Nanobody mutations against DnaC

The target is the DNA replication protein DnaC from an uncultured Blautia species, possibly a single domain of it.

Target sequence: MVYDTAGHIFAQFEQQKFTREEEADDHVERVLNCDLLILDDLGSEMTTSFVQSALYQIVNTRQMERRSTIISTNLTPGELARRYTPQIASRIEGEYTLLPFAGEDIRKLKKERARGN

Starting nanobody, numbered sequentially along the chain: EVQLLESGGGLVQAGDSLRLSCAASGRTFDIILMGWFRQAPGKEREFVAAIILVVDTTYYADSVKGRFTISRDNAKNTVYLQMNSLKPEDTAIYYCAAVPLVPGRIINLYNNYDYWGQGTQVTVSS

Co-folded model of the target and the binder:
Amino acid sequence: MVYDTAGHIFAQFEQQKFTREEEADDHVERVLNCDLLILDDLGSEMTTSFVQSALYQIVNTRQMERRSTIISTNLTPGELARRYTPQIASRIEGEYTLLPFAGEDIRKLKKERARGN
Amino acid sequence: EVQLLESGGGLVQAGDSLRLSCAASGRTFDIILMGWFRQAPGKEREFVAAIILVVDTTYYADSVKGRFTISRDNAKNTVYLQMNSLKPEDTAIYYCAAVPLVPGRIINLYNNYDYWGQGTQVTVSS
């Protein structure tokens, strides 16, 4: 598990590219490969094309490797799309449409018509 | 699958305190995030507070920071919302919500929850 701010994580990705320090390489590897990443306070950092590329790498790599990510952000979906691209915003918001109404109630109604266990 | 049951809502006066509870049952081993949301009549559902269970880190909406406290009972699958210094503007249906650990899942903790309770009414009179 890795729990860190977005700004510090992006700084570590930038440092890896800049200096190739062993410590920065270890941090980047843990961010990409840990079972759970908690990426805190996304949107509080200065946005650059590098930050966009780093976030895309984190989200895409972890999703492809089936590793979970919790994101804390005060940005709206539109702000996410403008700041980090529509593709990243779609990845962050894509799971939201699966919210069940009242927990079991919605699933019970749908399962009554389509239950196939 | 997880069931969430809220309790502790009611009618109180401005300045009063109230404690909401959310009991989780079913397959709760995988739950990593729990939160509280609220919806006032004619308004969109809004985030109130969340706790990431593996690290006990808490998050609050600006409108409730300093007045509300989210916590959990380690011995029970229960999350609480302690609401102090209540205002008429806090009047809403309060919903408990939860997120399981799902491989590859990206979770925005302010709005990306899977399981929801039925809600409990909190009414704050002047």

All structures here are computed rather than measured, so every effect on binding is a prediction.

1. Can I order Gly104 to Glu with Tyr113 to Arg without worrying about a predicted loss of binding? No, predicted binding drops sharply. In the parent, here the starting design, Gly104 in CDR3 forms a backbone hydrogen bond with target Arg66, while Tyr113 has no steady contact with the target. The variant cannot be placed reliably on DnaC at all. Glycine allows tight turns and close approaches that a side chain may prevent, but with both mutations present, neither can be singled out. The parent stays.

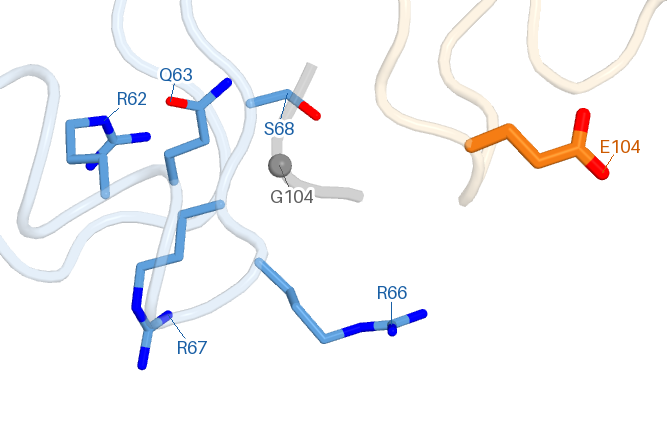
Gly104 to Glu laid onto the parent's pose near target Gln63, Arg66 and Arg67, with the old side chain gray, the new one orange and target residues blue. Dashes in these pictures mark polar contacts in a single prediction; the text counts only contacts that most of the models share.

2. True or false: the Asn112 to Asp variant is predicted to bind less tightly than the parent. False; modelled binding is roughly equal. Asn112 in CDR3 only grazes target Ile92. Aspartate, similar in size but negatively charged, forms a salt bridge with target Lys110, and the pose shifts. The new charge pair brings no clear benefit, perhaps because water competes for it, and the mutation is not kept.

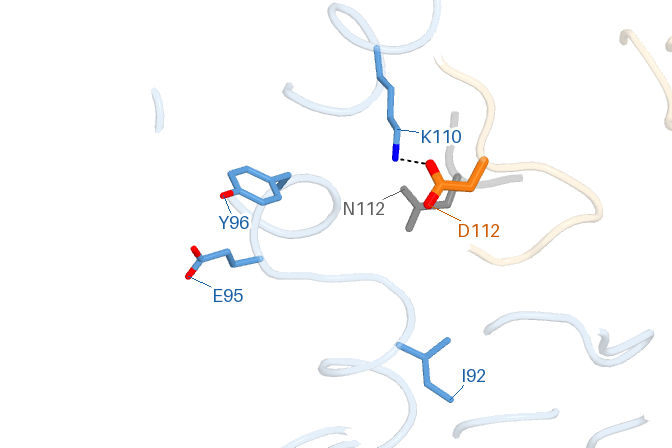
Asn112 to Asp, with target Ile92, Glu95, Tyr96 and Lys110.

3. What would you expect Gly104 to Val with Tyr113 to Val to do to binding, if anything? Probably weaken it greatly. As in trial 1, the parent's backbone bond from Gly104 to target Arg66 gives way to a complex with no dependable pose. These replacements are uncharged, so charge alone is unlikely to explain both results. Lost glycine flexibility could, as could a role for Tyr113 in supporting the nanobody's own loop. The parent stays.

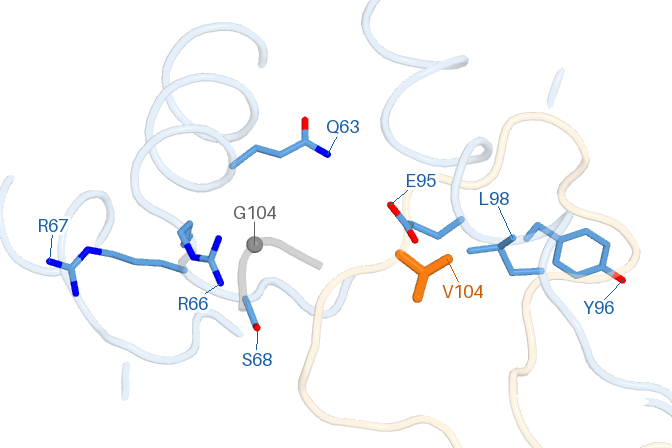
Gly104 to Val laid onto the parent's pose near target Gln63, Arg66, Arg67 and Ser68.

4. Gain, loss or no change from Tyr59 to Lys with Tyr115 to Ile? No real change is predicted. Tyr59 in CDR2 hydrogen-bonds to target Asp40 and rests against both Asp40 and Ser72. Lysine replaces these contacts with a salt bridge to Asp40. Binder position 115, in CDR3, has no steady target contact with either side chain. The pose shifts, and binder Leu109 stops packing against target Ser72. The charge pair may roughly repay the lost packing, and neither mutation is kept.

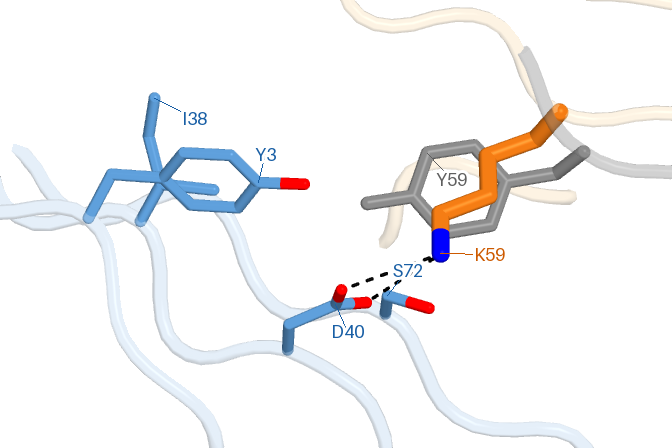
Tyr59 to Lys, with target Tyr3, Ile38, Asp40 and Ser72.

5. Can I order Leu109 to Val and expect to keep binding? Yes, predicted binding improves. Leu109 in CDR3 lies against target Ile70, Ile71 and Ser72, all on one strand, and its backbone hydrogen-bonds to that of Ile71. Valine keeps the backbone bond and the Ser72 contact but gives up the other packing, and the pose shifts. Less packing does not explain a gain. One possibility is that valine, branched close to the backbone, favors the extended shape needed to pair with a strand. This variant becomes the parent.

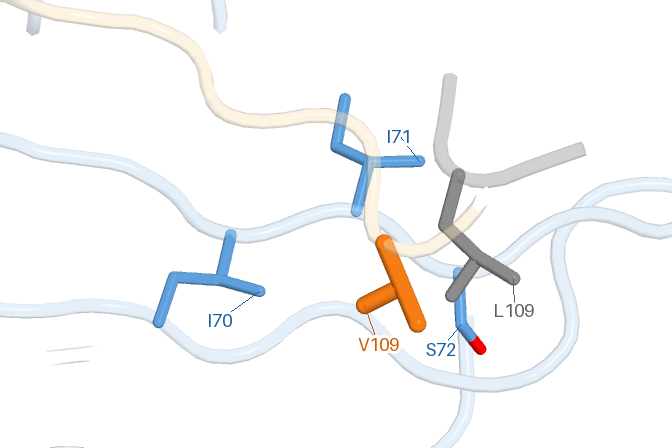
Leu109 to Val, with target Ile70, Ile71 and Ser72.

6. True or false: Val102 to Gly loosens modelled binding relative to the parent. False; predicted binding is about the same. Val102 in CDR3 hydrogen-bonds to target Ser68 through its backbone, and glycine does so too. Elsewhere, binder Val54 gains contact with target Met1, and binder Leu101 with Ser68. The valine side chain seems dispensable, but removing it offers no advantage, so the parent stays.

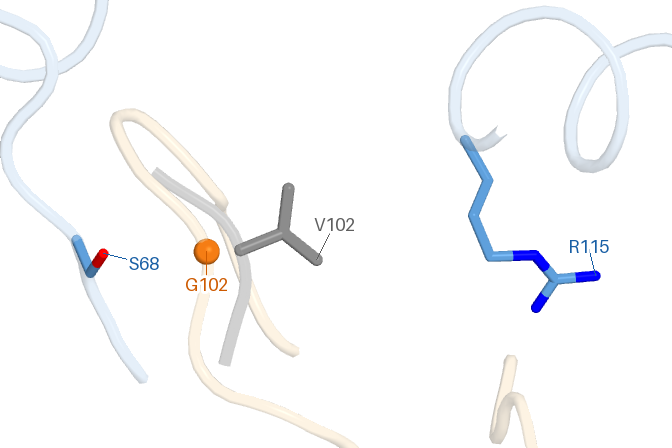
Val102 to Gly, with target Ser68 and Arg115.

7. What would you expect from Leu101 to Gly with Asn112 to Gly? Probably weaker binding. In the current parent, Leu101 in CDR3 brushes target Leu36 and Ser68, and Asn112 hydrogen-bonds to the backbone of target Glu93. Neither glycine holds a steady contact, and binder Thr57 also loses its hydrogen bond to target Tyr3. The added glycines may make the loop too floppy, although their separate effects are unknown. Both are dropped.

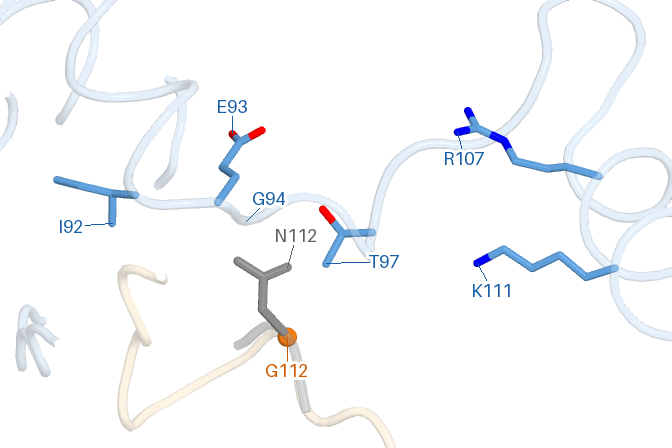
Asn112 to Gly, with target Ile92, Glu93 and Gly94.

8. Gain, loss or no change from Gly104 to Tyr with Ile106 to Leu? A large predicted loss. Tyr104 exchanges glycine's backbone bond to target Arg66 for one to target Gln63. Ile106 in CDR3 nestles among target Val59, Gln63, Arg91 and Ile92, which lie in helices, and Ile71 on the strand. Leucine keeps Val59, Arg91 and Ile92 but touches Thr69 in place of Gln63 and Ile71. Binder Asn108 also loses its hydrogen bond to target Glu93. A bulky ring at the glycine position, a differently branched side chain in the pocket, or both may unseat the loop. The parent stays.

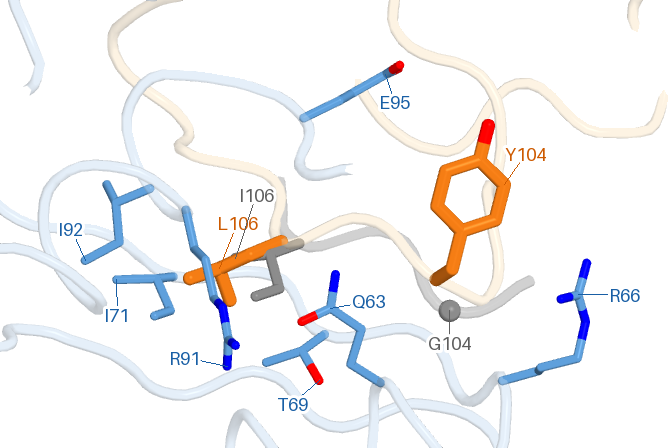
Ile106 to Leu and Gly104 to Tyr, with target Gln63, Arg66, Thr69, Ile71, Arg91 and Ile92.

9. Can I order Ile107 to Tyr with Asp114 to Arg without risking predicted binding? No, binding likely drops. Both mutations are in CDR3. Tyr107 retains the backbone bonds to target Thr69 and Ile71 but loses isoleucine's packing against Ile70. Binder position 114 merely swaps a glancing contact with target Arg115 for one with Tyr96. Binder Asn108 gains a hydrogen bond to the backbone of target Thr73 but leaves Ile92, and both it and binder Asn111 lose their bonds to Glu93. Uncovering the hydrophobic Ile70 is a plausible cost, though the charge reversal may also matter. Neither mutation is kept.

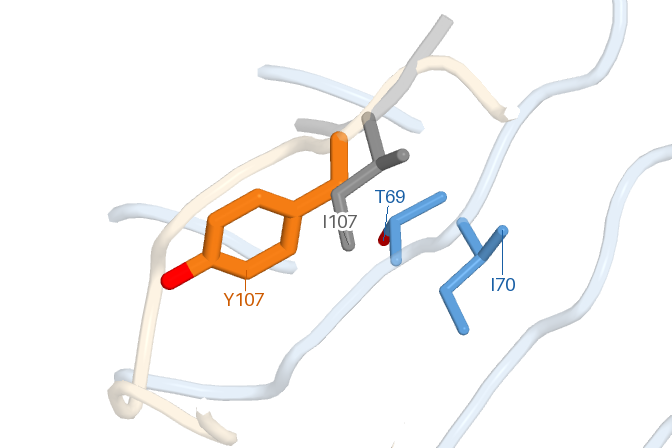
Ile107 to Tyr, with target Thr69 and Ile70.

10. True or false: the Leu101 to Met variant is expected to bind less tightly than the parent. False; the two are predicted to bind about equally. Leucine only skims target Leu36 and Ser68, whereas the longer, more flexible methionine settles against Ser68. Closer contact with a small polar residue probably buries little hydrophobic surface. The parent stays.

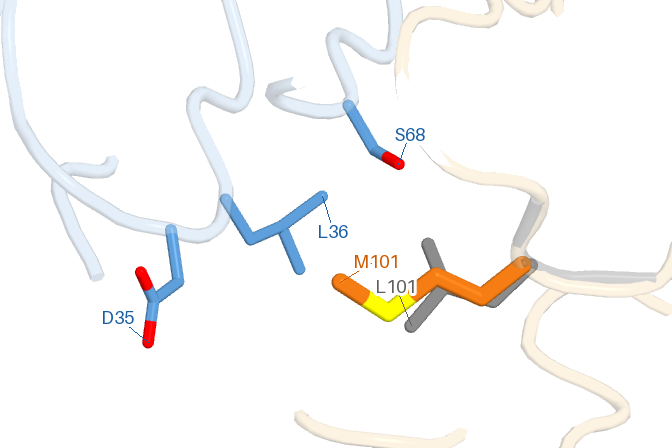
Leu101 to Met, with target Asp35, Leu36 and Ser68.

11. What would you expect Tyr59 to Lys, on its own, to do to binding? Probably nothing. Lysine gives up tyrosine's hydrogen bond to target Asp40 and its packing on Asp40 and Ser72, and forms salt bridges with Asp40 and Asp41. Binder Val54 and Val55 gain contacts with target Met1 and Tyr3, respectively. Together with trial 4, this suggests that the acidic patch accepts a hydrogen-bonding ring or a positive charge about equally well. Tyrosine is retained.

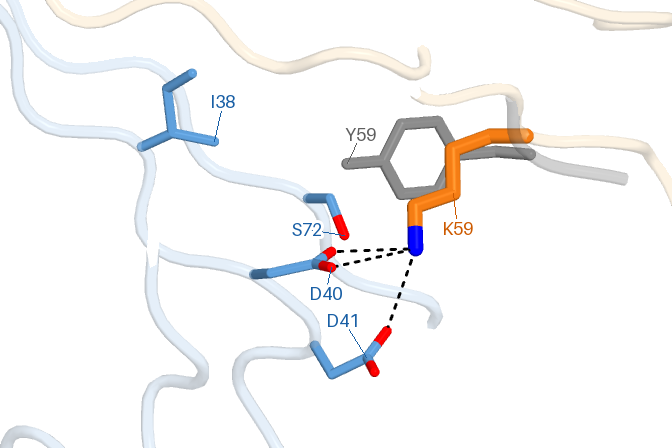
Tyr59 to Lys, with target Ile38, Asp40, Asp41 and Ser72.

12. Gain, loss or no change from Gly104 to Asp? A predicted loss. Aspartate packs against target Gln63 and Arg66 and forms a salt bridge with Arg66, while the backbone bond moves from Arg66 to Arg67. Binder Leu101 and Tyr110 gain contacts with target Ser68 and Asn74, respectively, but binder Ile106 loses Gln63. This trial isolates position 104, and even a complementary charge does not make up for removing glycine. The likely reason, consistent with the Glu, Val and Tyr variants, is that a side chain here disturbs how the loop sits. The parent stays.

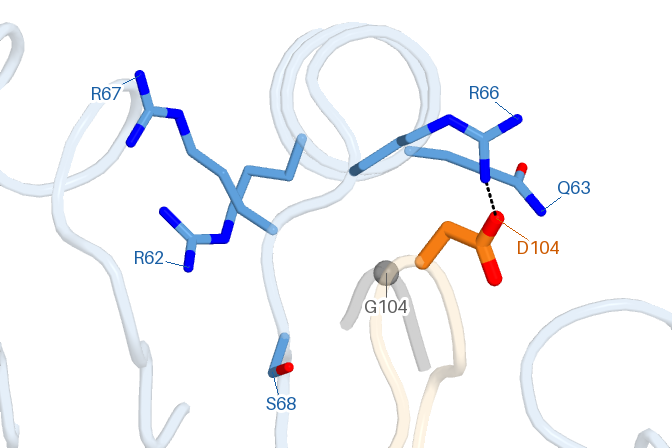
Gly104 to Asp, with target Gln63, Arg66 and Arg67.

13. Can I order Ile32 to Pro with Leu33 to Val and expect binding to hold up? Yes, modelled binding improves. In CDR1, proline keeps the contact that Ile32 makes with target Ile70, and Val33 now reaches Ile70 too, where leucine has no steady contact. Binder Val54, Val55 and Leu101 gain packing on target Met1, Tyr3 and Ser68, respectively, while binder Asn108 loses its contacts with Ile92 and Glu93. Fuller cover of Ile70 and a loop stiffened by proline could both help, so the credit belongs to the pair. This variant becomes the parent.

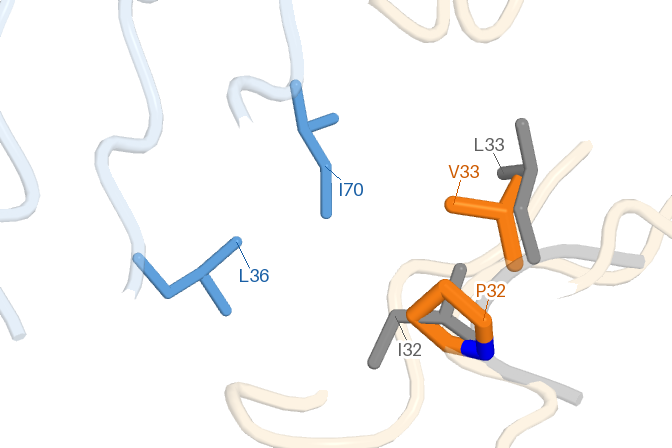
Ile32 to Pro and Leu33 to Val, with target Leu36 and Ile70.

14. True or false: Ile106 to Gly with Ile107 to Met gives weaker predicted binding than the parent. True, and by a wide margin. Ile106 packs against target Val59, Gln63, Ile71 and Ile92, whereas glycine makes only faint contact with Thr69, Arg91 and Ile92. Met107 preserves the backbone bonds to target Thr69 and Ile71 and the packing on Ile70. The pose shifts, and binder Gly104 loses its backbone bond to target Arg66. The emptied pocket is the likelier cause, though neither mutation is tested alone. The parent stays.

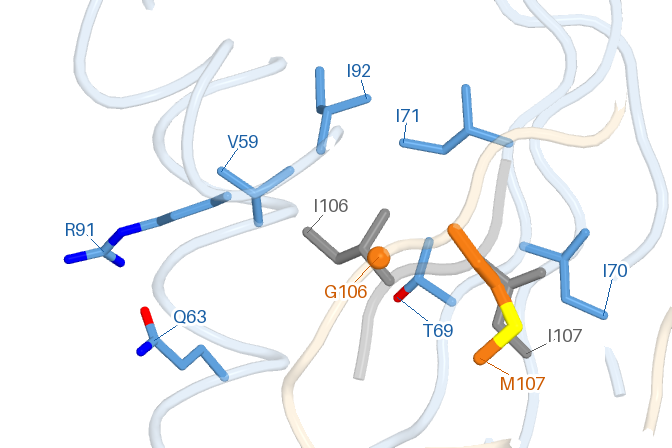
Ile106 to Gly and Ile107 to Met, with target Val59, Gln63, Thr69, Ile70, Ile71 and Ile92.

15. What would you expect Thr57 to Lys with Asn112 to Asp to do to binding? Probably strengthen it. Thr57 in CDR2 hydrogen-bonds to target Tyr3 and packs against it. Lysine gives up that bond, keeps the packing and reaches target Asp40 to form a salt bridge. Asp112 loses asparagine's hydrogen bond to target Glu93 and has no steady contact. Lysine is the more plausible source of the gain, since it adds a charge pair while binder Tyr59 stays in place. Asp112 alone is neutral in trial 2, but on a different parent, so this remains an inference. Both mutations are kept.

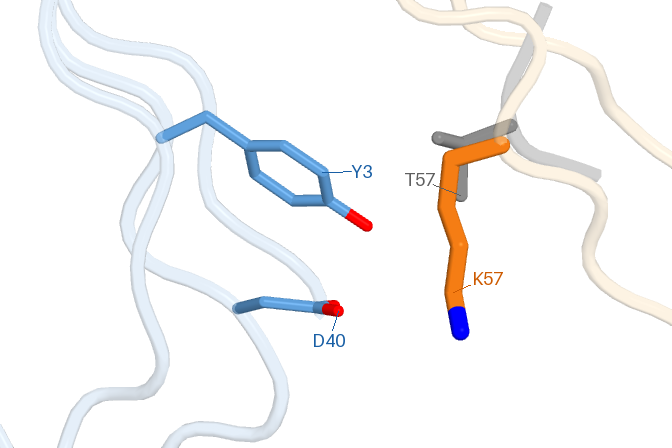
Thr57 to Lys, with target Tyr3 and Asp40.

The best design overall carries Ile32 to Pro, Leu33 to Val, Thr57 to Lys, Leu109 to Val and Asn112 to Asp. Its interface is confidently modelled, and it is predicted to bind far better than the start.

Final sequence: EVQLLESGGGLVQAGDSLRLSCAASGRTFDIPVMGWFRQAPGKEREFVAAIILVVDKTYYADSVKGRFTISRDNAKNTVYLQMNSLKPEDTAIYYCAAVPLVPGRIINVYNDYDYWGQGTQVTVSS

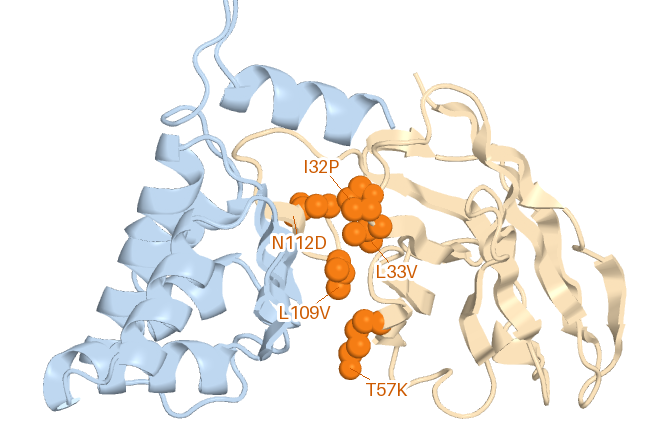
The final complex, with the target pale blue, the binder pale orange and side chains that differ from the start as orange spheres.

The predictions favor a binder whose CDR3 runs along the target's strand, with backbone hydrogen bonds from binder positions 102, 104, 105, 107 and 109 to target Ser68, Arg66, Thr69 and Ile71. They favor glycine at 104, isoleucine at 106 to fill the pocket formed by target Val59, Gln63, Ile71 and Ile92, and valine over leucine at 109. Target Ile70 appears to want compact hydrophobic cover, supplied by binder Pro32, Val33, Ile52 and Ile107. Near target Tyr3 and Asp40, the favored arrangement is lysine at binder position 57 beside tyrosine at 59, although lysine at 59 scores no differently when 57 is threonine.

The same predictions argue against any of the side chains tried at 104 and, less certainly because they come from paired mutations, against altering Ile106, placing tyrosine at 107, replacing Tyr113, or putting glycine at both 101 and 112. A new salt bridge is not enough reason to expect tighter binding: here one accompanies a predicted gain only when the existing packing is preserved.